The target was a carrier domain-containing protein from Actinomycetes: MADDRQPWQLKIDKEAPSMTEPATAVPVPEPDDVLTGLRDALTDVLDADDLAKIDVGAVDARTPLLSLPVDSLALMELMTRIEDRFRVYIPEDRAYAFTTVGEVVDYVRDKAAAKAARKQG

The starting design was a 67-residue minibinder: PTEAARELKRLRRAARKAVRAGDLAGLLRVIEDAERVIDRLAGDPRVTREELQDLRQLLRAMRRFAQ

Predicted structure:
């Protein structure tokens, strides 16, 4: 039951500014594209021992993030890779608040849609 | 494995060990080490853009975590 929650993890819920990617027109990714990006990022971030504990291909929107062998630093690394791939920003406090993979997918799509709307104006 | 791949693995392992131990000073030292490694490898023509990106992504994640 031990969770890798350290005092700094609990305190980063709203503070640090994060890098905002330069604005370019990016299509809103389909849910499956974000899922693929997340599966790829898991494969890149997790070592072989942790990858052996899960079926990455079976990860879907219903998968609880706590069911994945992703500690708090690995979670931040995962989110950073997602940001780079889809050119969206995920604040640290939001990253640690997600409960399911689907919430990540929805957040990325919502932010991409908002970014696309600003470019059309 | 390439030098960049070995350094990525070493730095990631050290960072996760520091995080699991609650060792903020240790994590800050890994951040400084990663900065030096990236500065050195950025000037190395044998290192690919993707390898540098992997190292920079780890550094950024560590900085965000440690802030």
């Amino acid at each position: 039951m031990a969770d890798d929650r350290q005092p700094w993890q609990l305190k980063i819920d709203k503070e640090a500014p994060s890098m905002t990617e330069p604005a370019t027109a990016v299509p809103v990714p389909e849910p499956d594209d974000v899922l693929t990006g997340l599966r790829d990022a898991l494969t890149d971030v997790l070592d072989a021992d942790d990858l052996a504990k899960i079926d990455v291909g079976a990860v879907d929107a219903r998968t609880p993030l706590l069911s994945l062998p992703v500690d708090s630093l690995a979670l931040m690394e995962l989110m950073t890779r997602i940001e780079d791939r889809f050119r969206v920003y995920i604040p640290e406090d939001r990253a640690y608040a997600f409960t399911t993979v689907g919430e990540v997918v929805d957040y990325v799509r919502d932010k991409a849609a908002a970014k696309a709307a600003r470019k059309q104006g | 494995p390439t030098e960049a791949a070995r350094e990525l693995k070493r730095l990631r392992r050290a960072a996760r060990k520091a995080v699991r131990a609650g060792d903020l000073a240790g994590l800050l030292r890994v951040i400084e080490d990663a900065e030096r490694v990236i500065d050195r490898l950025a000037g190395d023509p044998r290192v690919t853009r993707e390898e540098l990106q992997d190292l920079r992504q780890l550094l950024r994640a560590m900085r965000r975590f440690a802030q």

The site was mostly helical, with the target's hydrophobic Val45, Leu73 and Met76 lying among its acidic Glu77, Glu83, Asp84 and Glu92 and basic Arg81. The binder faced it with helices 1 and 3. All structures and binding changes here were computed, not measured in the lab. Each variant was built from, and compared with, the best so far, called the working design.

## Design 1: V19A, G22N, R64W

On the binder, Val19 touched target Leu73, while Gly22, in a loop, had no steady partner. Arg64 in helix 3 formed salt bridges with target Glu83 and Glu92 and hydrogen bonds with Thr80 and the Ile90 backbone.

Predicted affinity decreased sharply. Ala19 still reached target Leu73 and Asn22 stayed free, but Trp64 only packed against target Met76, Met79 and Glu92. Losing arginine's polar network was the likeliest cost, though that swap was not isolated.

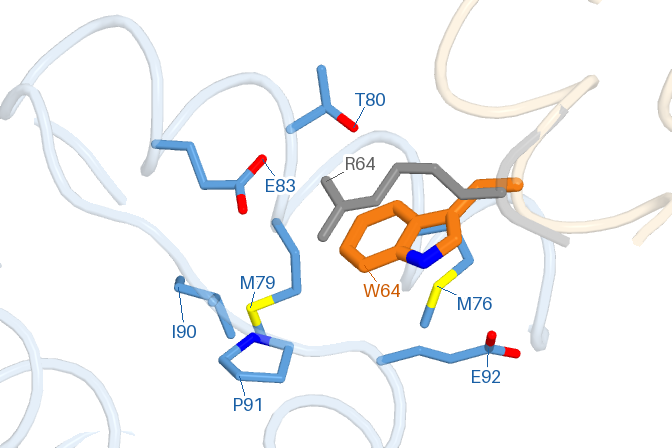
R64W, with the old side chain in gray, the new in orange, and target residues including Met76, Glu83 and Glu92 in blue. Throughout, dashed lines are the polar contacts of just the one model drawn; some don't hold up in repeat predictions, and the text doesn't count them.

## Design 2: R12F, D54E

Arg12 in helix 1 lay against target Val45 and paired with Glu77, while Asp54 in helix 3 paired with target Arg81. The design ranked far worse and could not be placed reliably on the target. Since D54E kept its charge, suspicion fell mainly on R12F.

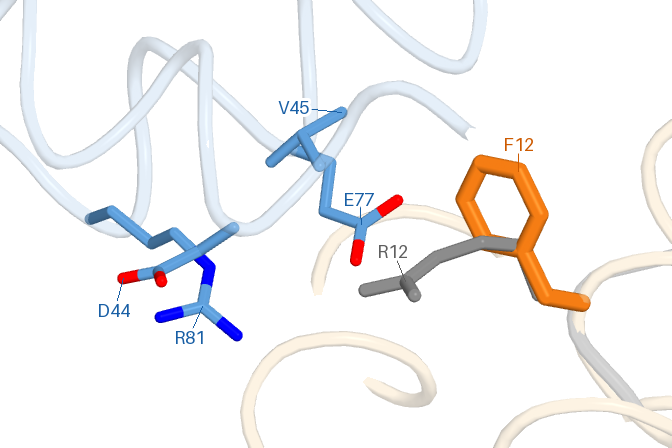
R12F overlaid on the earlier pose, near target Val45, Glu77 and Arg81.

## Design 3: R60T, R64A

These swaps replaced helix 3 arginines: Arg60, which bridged to target Asp84, and Arg64, which bridged to target Glu83 and Glu92. Computed binding went down steeply, leaving no trustworthy pose. Short, neutral side chains probably left this acidic patch without partners.

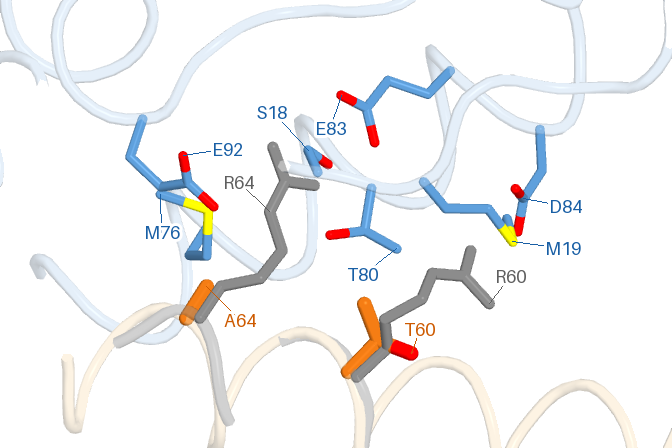
R64A and R60T overlaid on the earlier pose, near target Glu83, Asp84 and Glu92.

## Design 4: L58Y

Leu58 in helix 3 rested against target Glu77. Tyrosine was predicted to be harmful. It kept that contact, but binder Asp54 lost its bridge to target Arg81, and binder Arg16 left target Ala74. The larger ring may have nudged the helices out of position.

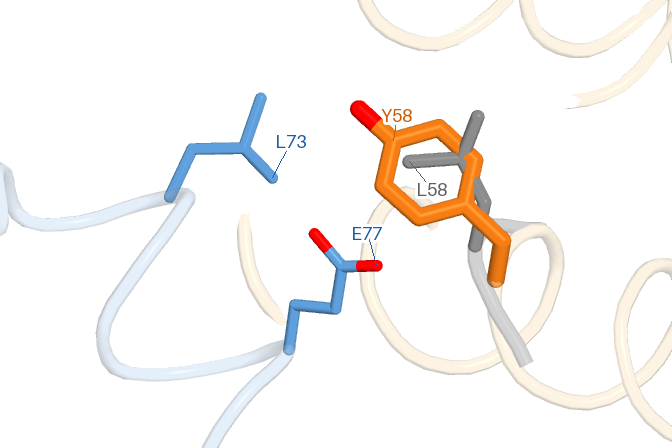
L58Y beside target Leu73 and Glu77.

## Design 5: Q57R

Gln57 in helix 3 hydrogen-bonded to target Arg81 and Asp84. With arginine there, predicted affinity increased, and this became the working design. Arg57 lay along target Thr80 and Arg81 and formed a salt bridge with Asp84, which apparently outweighed the like charge of Arg81.

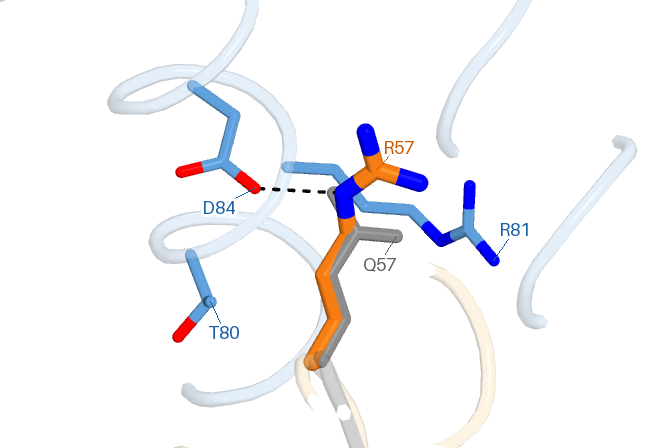
Q57R with target Thr80, Arg81 and Asp84.

## Design 6: R60K, F65K

Arg60 paired with target Asp84, and Phe65, late in helix 3, covered target Ser72 and Leu73. The double swap ranked lower. Lys60 switched to target Glu83, while Lys65 touched only Ser72. Either the shifted bridge or the lost hydrophobic cover on Leu73 could have been responsible.

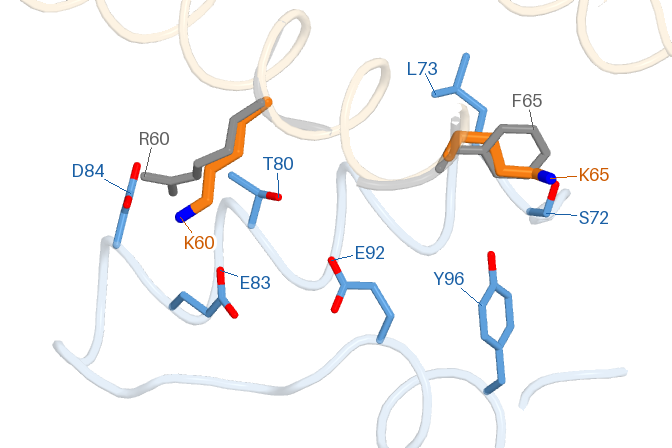
F65K and R60K with target Ser72, Leu73, Glu83 and Asp84.

## Design 7: K17R, M62Y

Lys17 in helix 1 made no lasting contact, and Met62 in helix 3 only grazed target Leu73. Computed binding went up, and both swaps were carried forward.

Arg17 stayed free, but Tyr62 packed against target Leu73, plausibly filling space that methionine had left open. Binder Arg16 also traded its bonds to target Glu77 and the Val45 backbone for a bridge to Asp47.

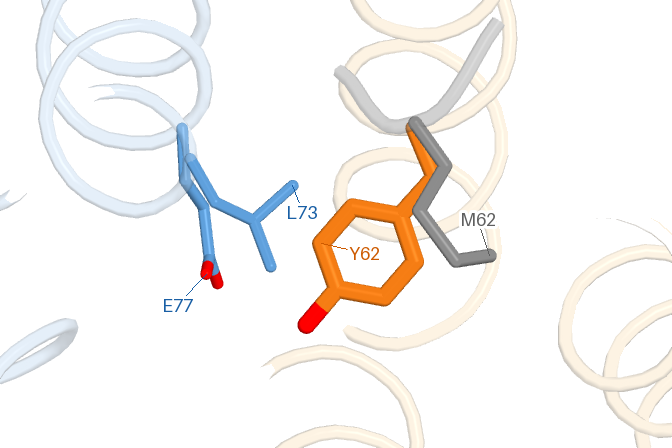
M62Y next to target Leu73 and Glu77.

## Design 8: R17K

This swap returned Arg17, which had no regular target partner, to lysine. It was predicted to be harmless, ranking about the same. Lysine found no partner either, pointing to Tyr62 as the source of the previous gain. The working design kept Arg17.

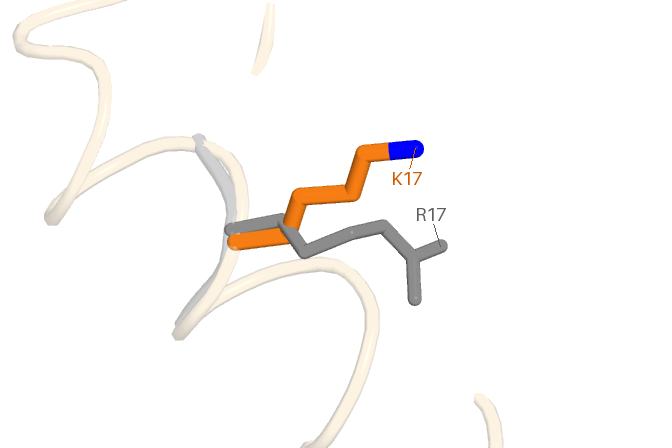
R17K, with no target residue close enough to draw.

## Design 9: A61Y, Y62S

Ala61 in helix 3 nestled against target Met76, Glu77 and Thr80, and Tyr62 against Leu73. The design ranked far lower, and its placement was uncertain. Tyrosine may have been too big for alanine's space, while serine probably gave up the packing next door.

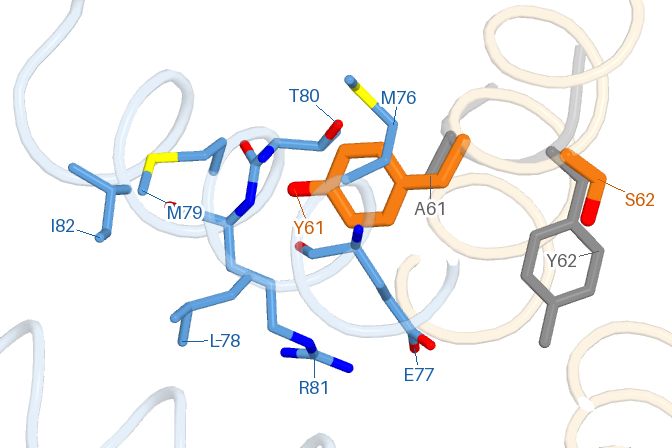
A61Y and Y62S overlaid on the earlier pose, near target Met76, Glu77 and Thr80.

## Design 10: D54W, R57L, R64W

All three old residues made salt bridges from helix 3: Asp54 to target Arg81, Arg57 to target Asp84, and Arg64 to target Glu83 and Glu92. Predicted affinity decreased greatly.

Trp54 now touched target Asp44, Leu57 met target Thr80 and Asp84, and Trp64 lay over the area around target Met76. Binder Arg60 lost its bridge too. Hydrophobic bulk seemed a poor substitute for charge pairing.

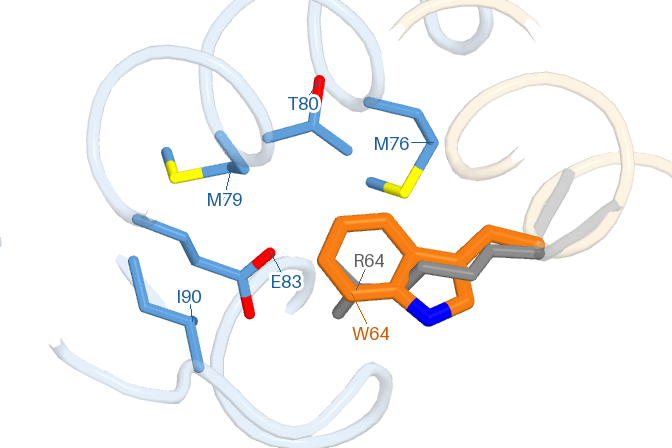
R64W near target Met76, Met79 and Glu83, with the old binder overlaid on the new pose.

## Design 11: R12F

Besides contacting target Val45 and Glu77, Arg12 now hydrogen-bonded to the target's Asp44 backbone. Phenylalanine was predicted to be very harmful, and no dependable pose emerged. This swap alone could thus account for design 2, probably because the ring offered neither charge nor hydrogen bonds.

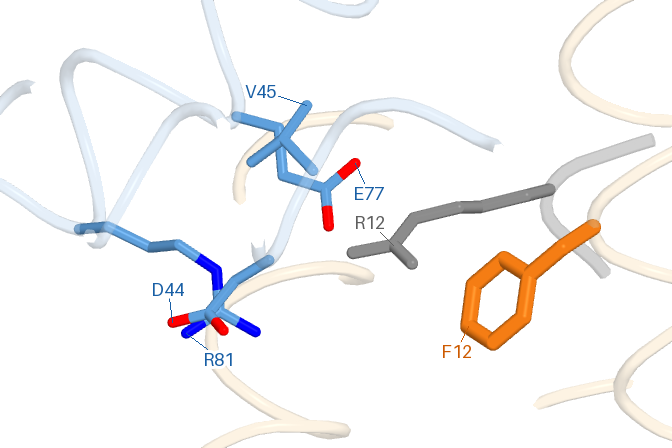
R12F overlaid on the earlier pose, beside target Asp44, Val45 and Glu77.

## Design 12: D54F, F65Y

Asp54 paired with target Arg81, and Phe65 sat on target Ser72 and Leu73. Computed binding dropped a long way, with the pose unresolved. A lost salt bridge or a hydroxyl pushed into a hydrophobic contact might explain it, but the two were not separated.

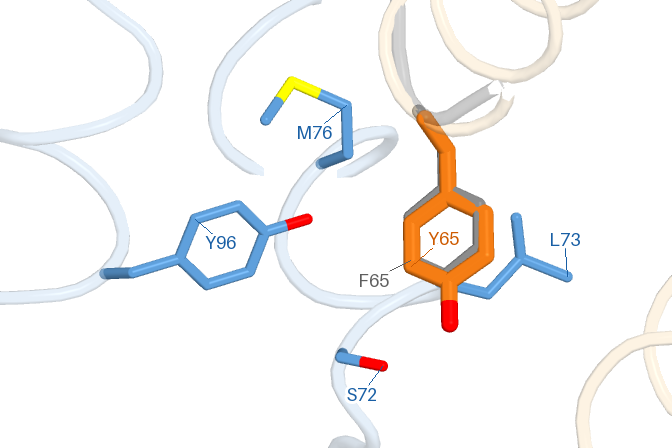
F65Y overlaid on the earlier pose, near target Ser72, Leu73 and Met76.

## Design 13: L24R, Y62F, F65V

Leu24 in helix 2 had no stable target contact. Tyr62 and Phe65 both touched target Leu73, with Phe65 also reaching Ser72. This combination ranked worse.

Arg24 found no partner, Phe62 kept target Leu73, and Val65 met target Leu73 and Met76. On helix 1, Arg12 let go of target Asp44 and Val45, and Arg16 of target Asp50. The contacts did not reveal which swap caused that loosening.

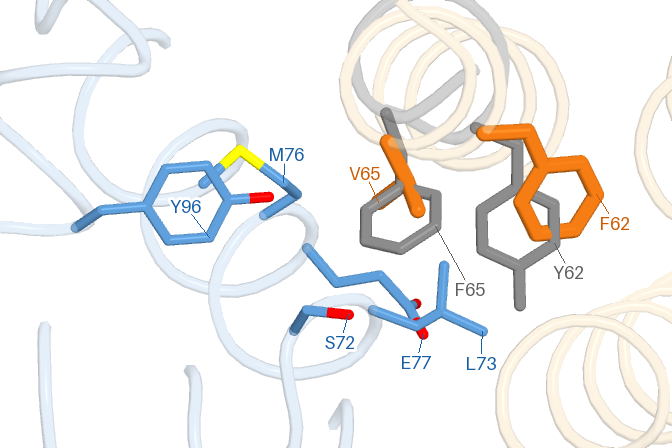
F65V and Y62F with target Leu73, Met76 and Glu77.

## Design 14: A15G, R57Q, F65V

Ala15 in helix 1 brushed target Leu73, Arg57 bridged to target Asp84 close to Arg81, and Phe65 covered target Ser72 and Leu73. The result ranked higher and became the working design.

Gly15 still skimmed target Leu73, and Val65 packed against Leu73 and Met76. Gln57 hydrogen-bonded to target Asp84 without repelling Arg81, while binder Arg60 and Tyr62 gained packing on target Thr80 and Glu77, respectively. Smaller side chains may together have allowed a closer fit. None earned the credit alone, since arginine had outranked glutamine in design 5 and Val65 also appeared in design 13.

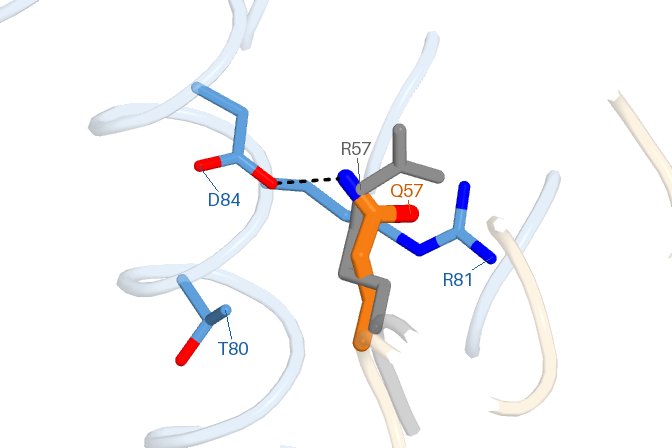
R57Q beside target Thr80, Arg81 and Asp84.

## Design 15: G15M, Q57E, A61V

Gly15 lay just within reach of target Leu73, Gln57 bonded to target Asp84, and Ala61 sat against target Met76 and Glu77. Predicted affinity fell heavily, and no clear binding mode remained. Added bulk at binder positions 15 and 61 may have caused crowding, and Glu57 could have repelled target Asp84.

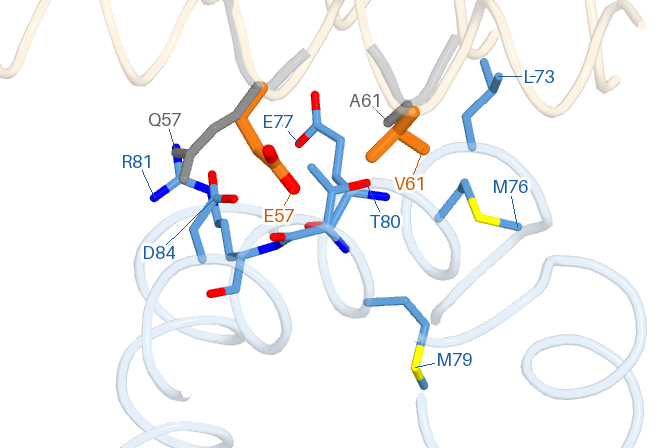
A61V and Q57E overlaid on the earlier pose, near target Met76, Glu77 and Asp84.

## Design 16: L28R

Leu28 in helix 2 had no persistent contact with the target. Computed binding was essentially unchanged, and the swap was not kept. Arginine made no steady contact either, which likely explained the indifference.

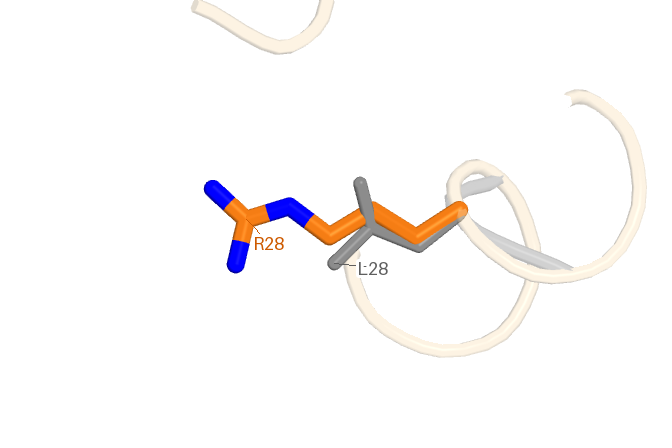
L28R, with the old binder overlaid on the new pose and no target residue near enough to draw.

## Design 17: Q57Y, L58H

Gln57 touched target Thr80, Arg81 and Asp84, and Leu58 leaned on target Glu77. Together the swaps were predicted to be strongly harmful.

Tyr57 and His58 hydrogen-bonded to target Asp84 and Glu77, respectively. However, binder Arg60 lost its bridge to target Asp84, Tyr62 its packing on target Glu77, and Gln67 its bond to target Glu92. The new rings seemed to make their contacts at their neighbors' expense.

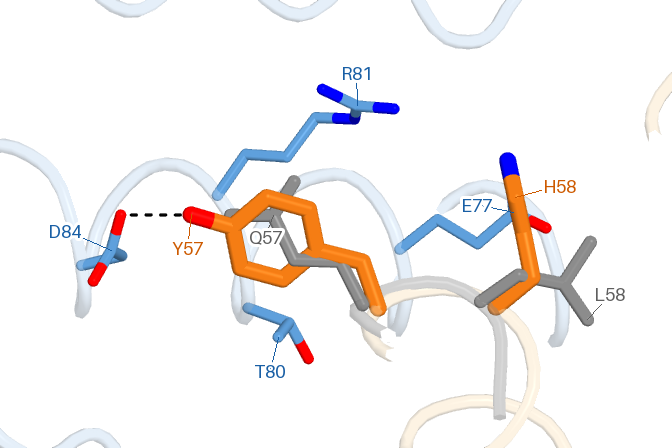
Q57Y and L58H with target Glu77, Thr80, Arg81 and Asp84.

## Design 18: R12M

Arg12 still engaged target Asp44, Val45 and Glu77. With methionine, the design ranked far worse and had no reliable pose. A flexible hydrophobic chain fared as poorly as a ring had, suggesting that this position depended on arginine's charge and hydrogen bonding.

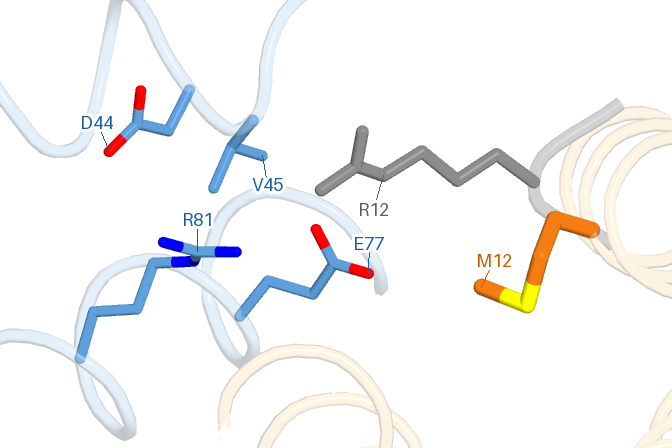
R12M overlaid on the earlier pose, near target Asp44, Val45 and Glu77.

## What the predictions favored

Design 14 was the best overall, carrying A15G, K17R, M62Y and F65V and ranking far above the start, with a confidently predicted interface: PTEAARELKRLRRAGRRAVRAGDLAGLLRVIEDAERVIDRLAGDPRVTREELQDLRQLLRAYRRVAQ

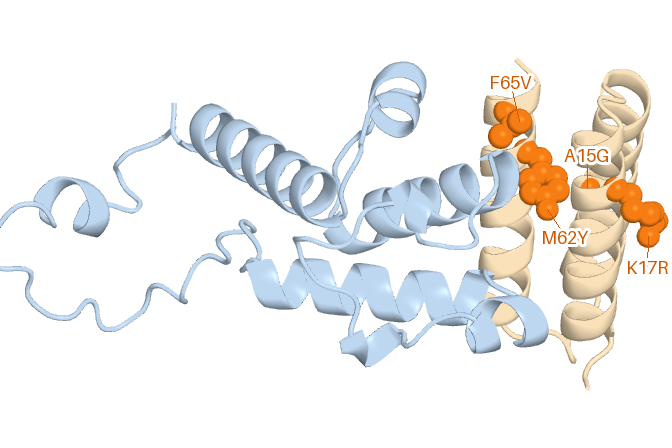
The final complex, with the target in pale blue, the binder in pale orange and side chains that differ from the start as orange spheres.

The predictions favored positive charges aimed at the target's acids. The clearest case was binder Arg12, facing target Glu77. Arg64 facing target Glu83 and Glu92, Arg60 facing target Asp84, and the reverse pairing of Asp54 with target Arg81 also appeared important, though these were only changed alongside other swaps.

Around target Leu73 and Met76, they favored snug packing: tyrosine at binder position 62, a small alanine at 61, and a hydrophobic valine or phenylalanine at 65. Leucine suited position 58, and position 57 did best with glutamine or arginine, both able to donate hydrogen bonds to target Asp84. Swaps at positions 17 and 28, outside the interface, made little difference.

The predictions argued against replacing the charged anchors with hydrophobic residues or putting a ring at position 58. More tentatively, they also disfavored bulk at 61, an acid at 57 and a charge at 65.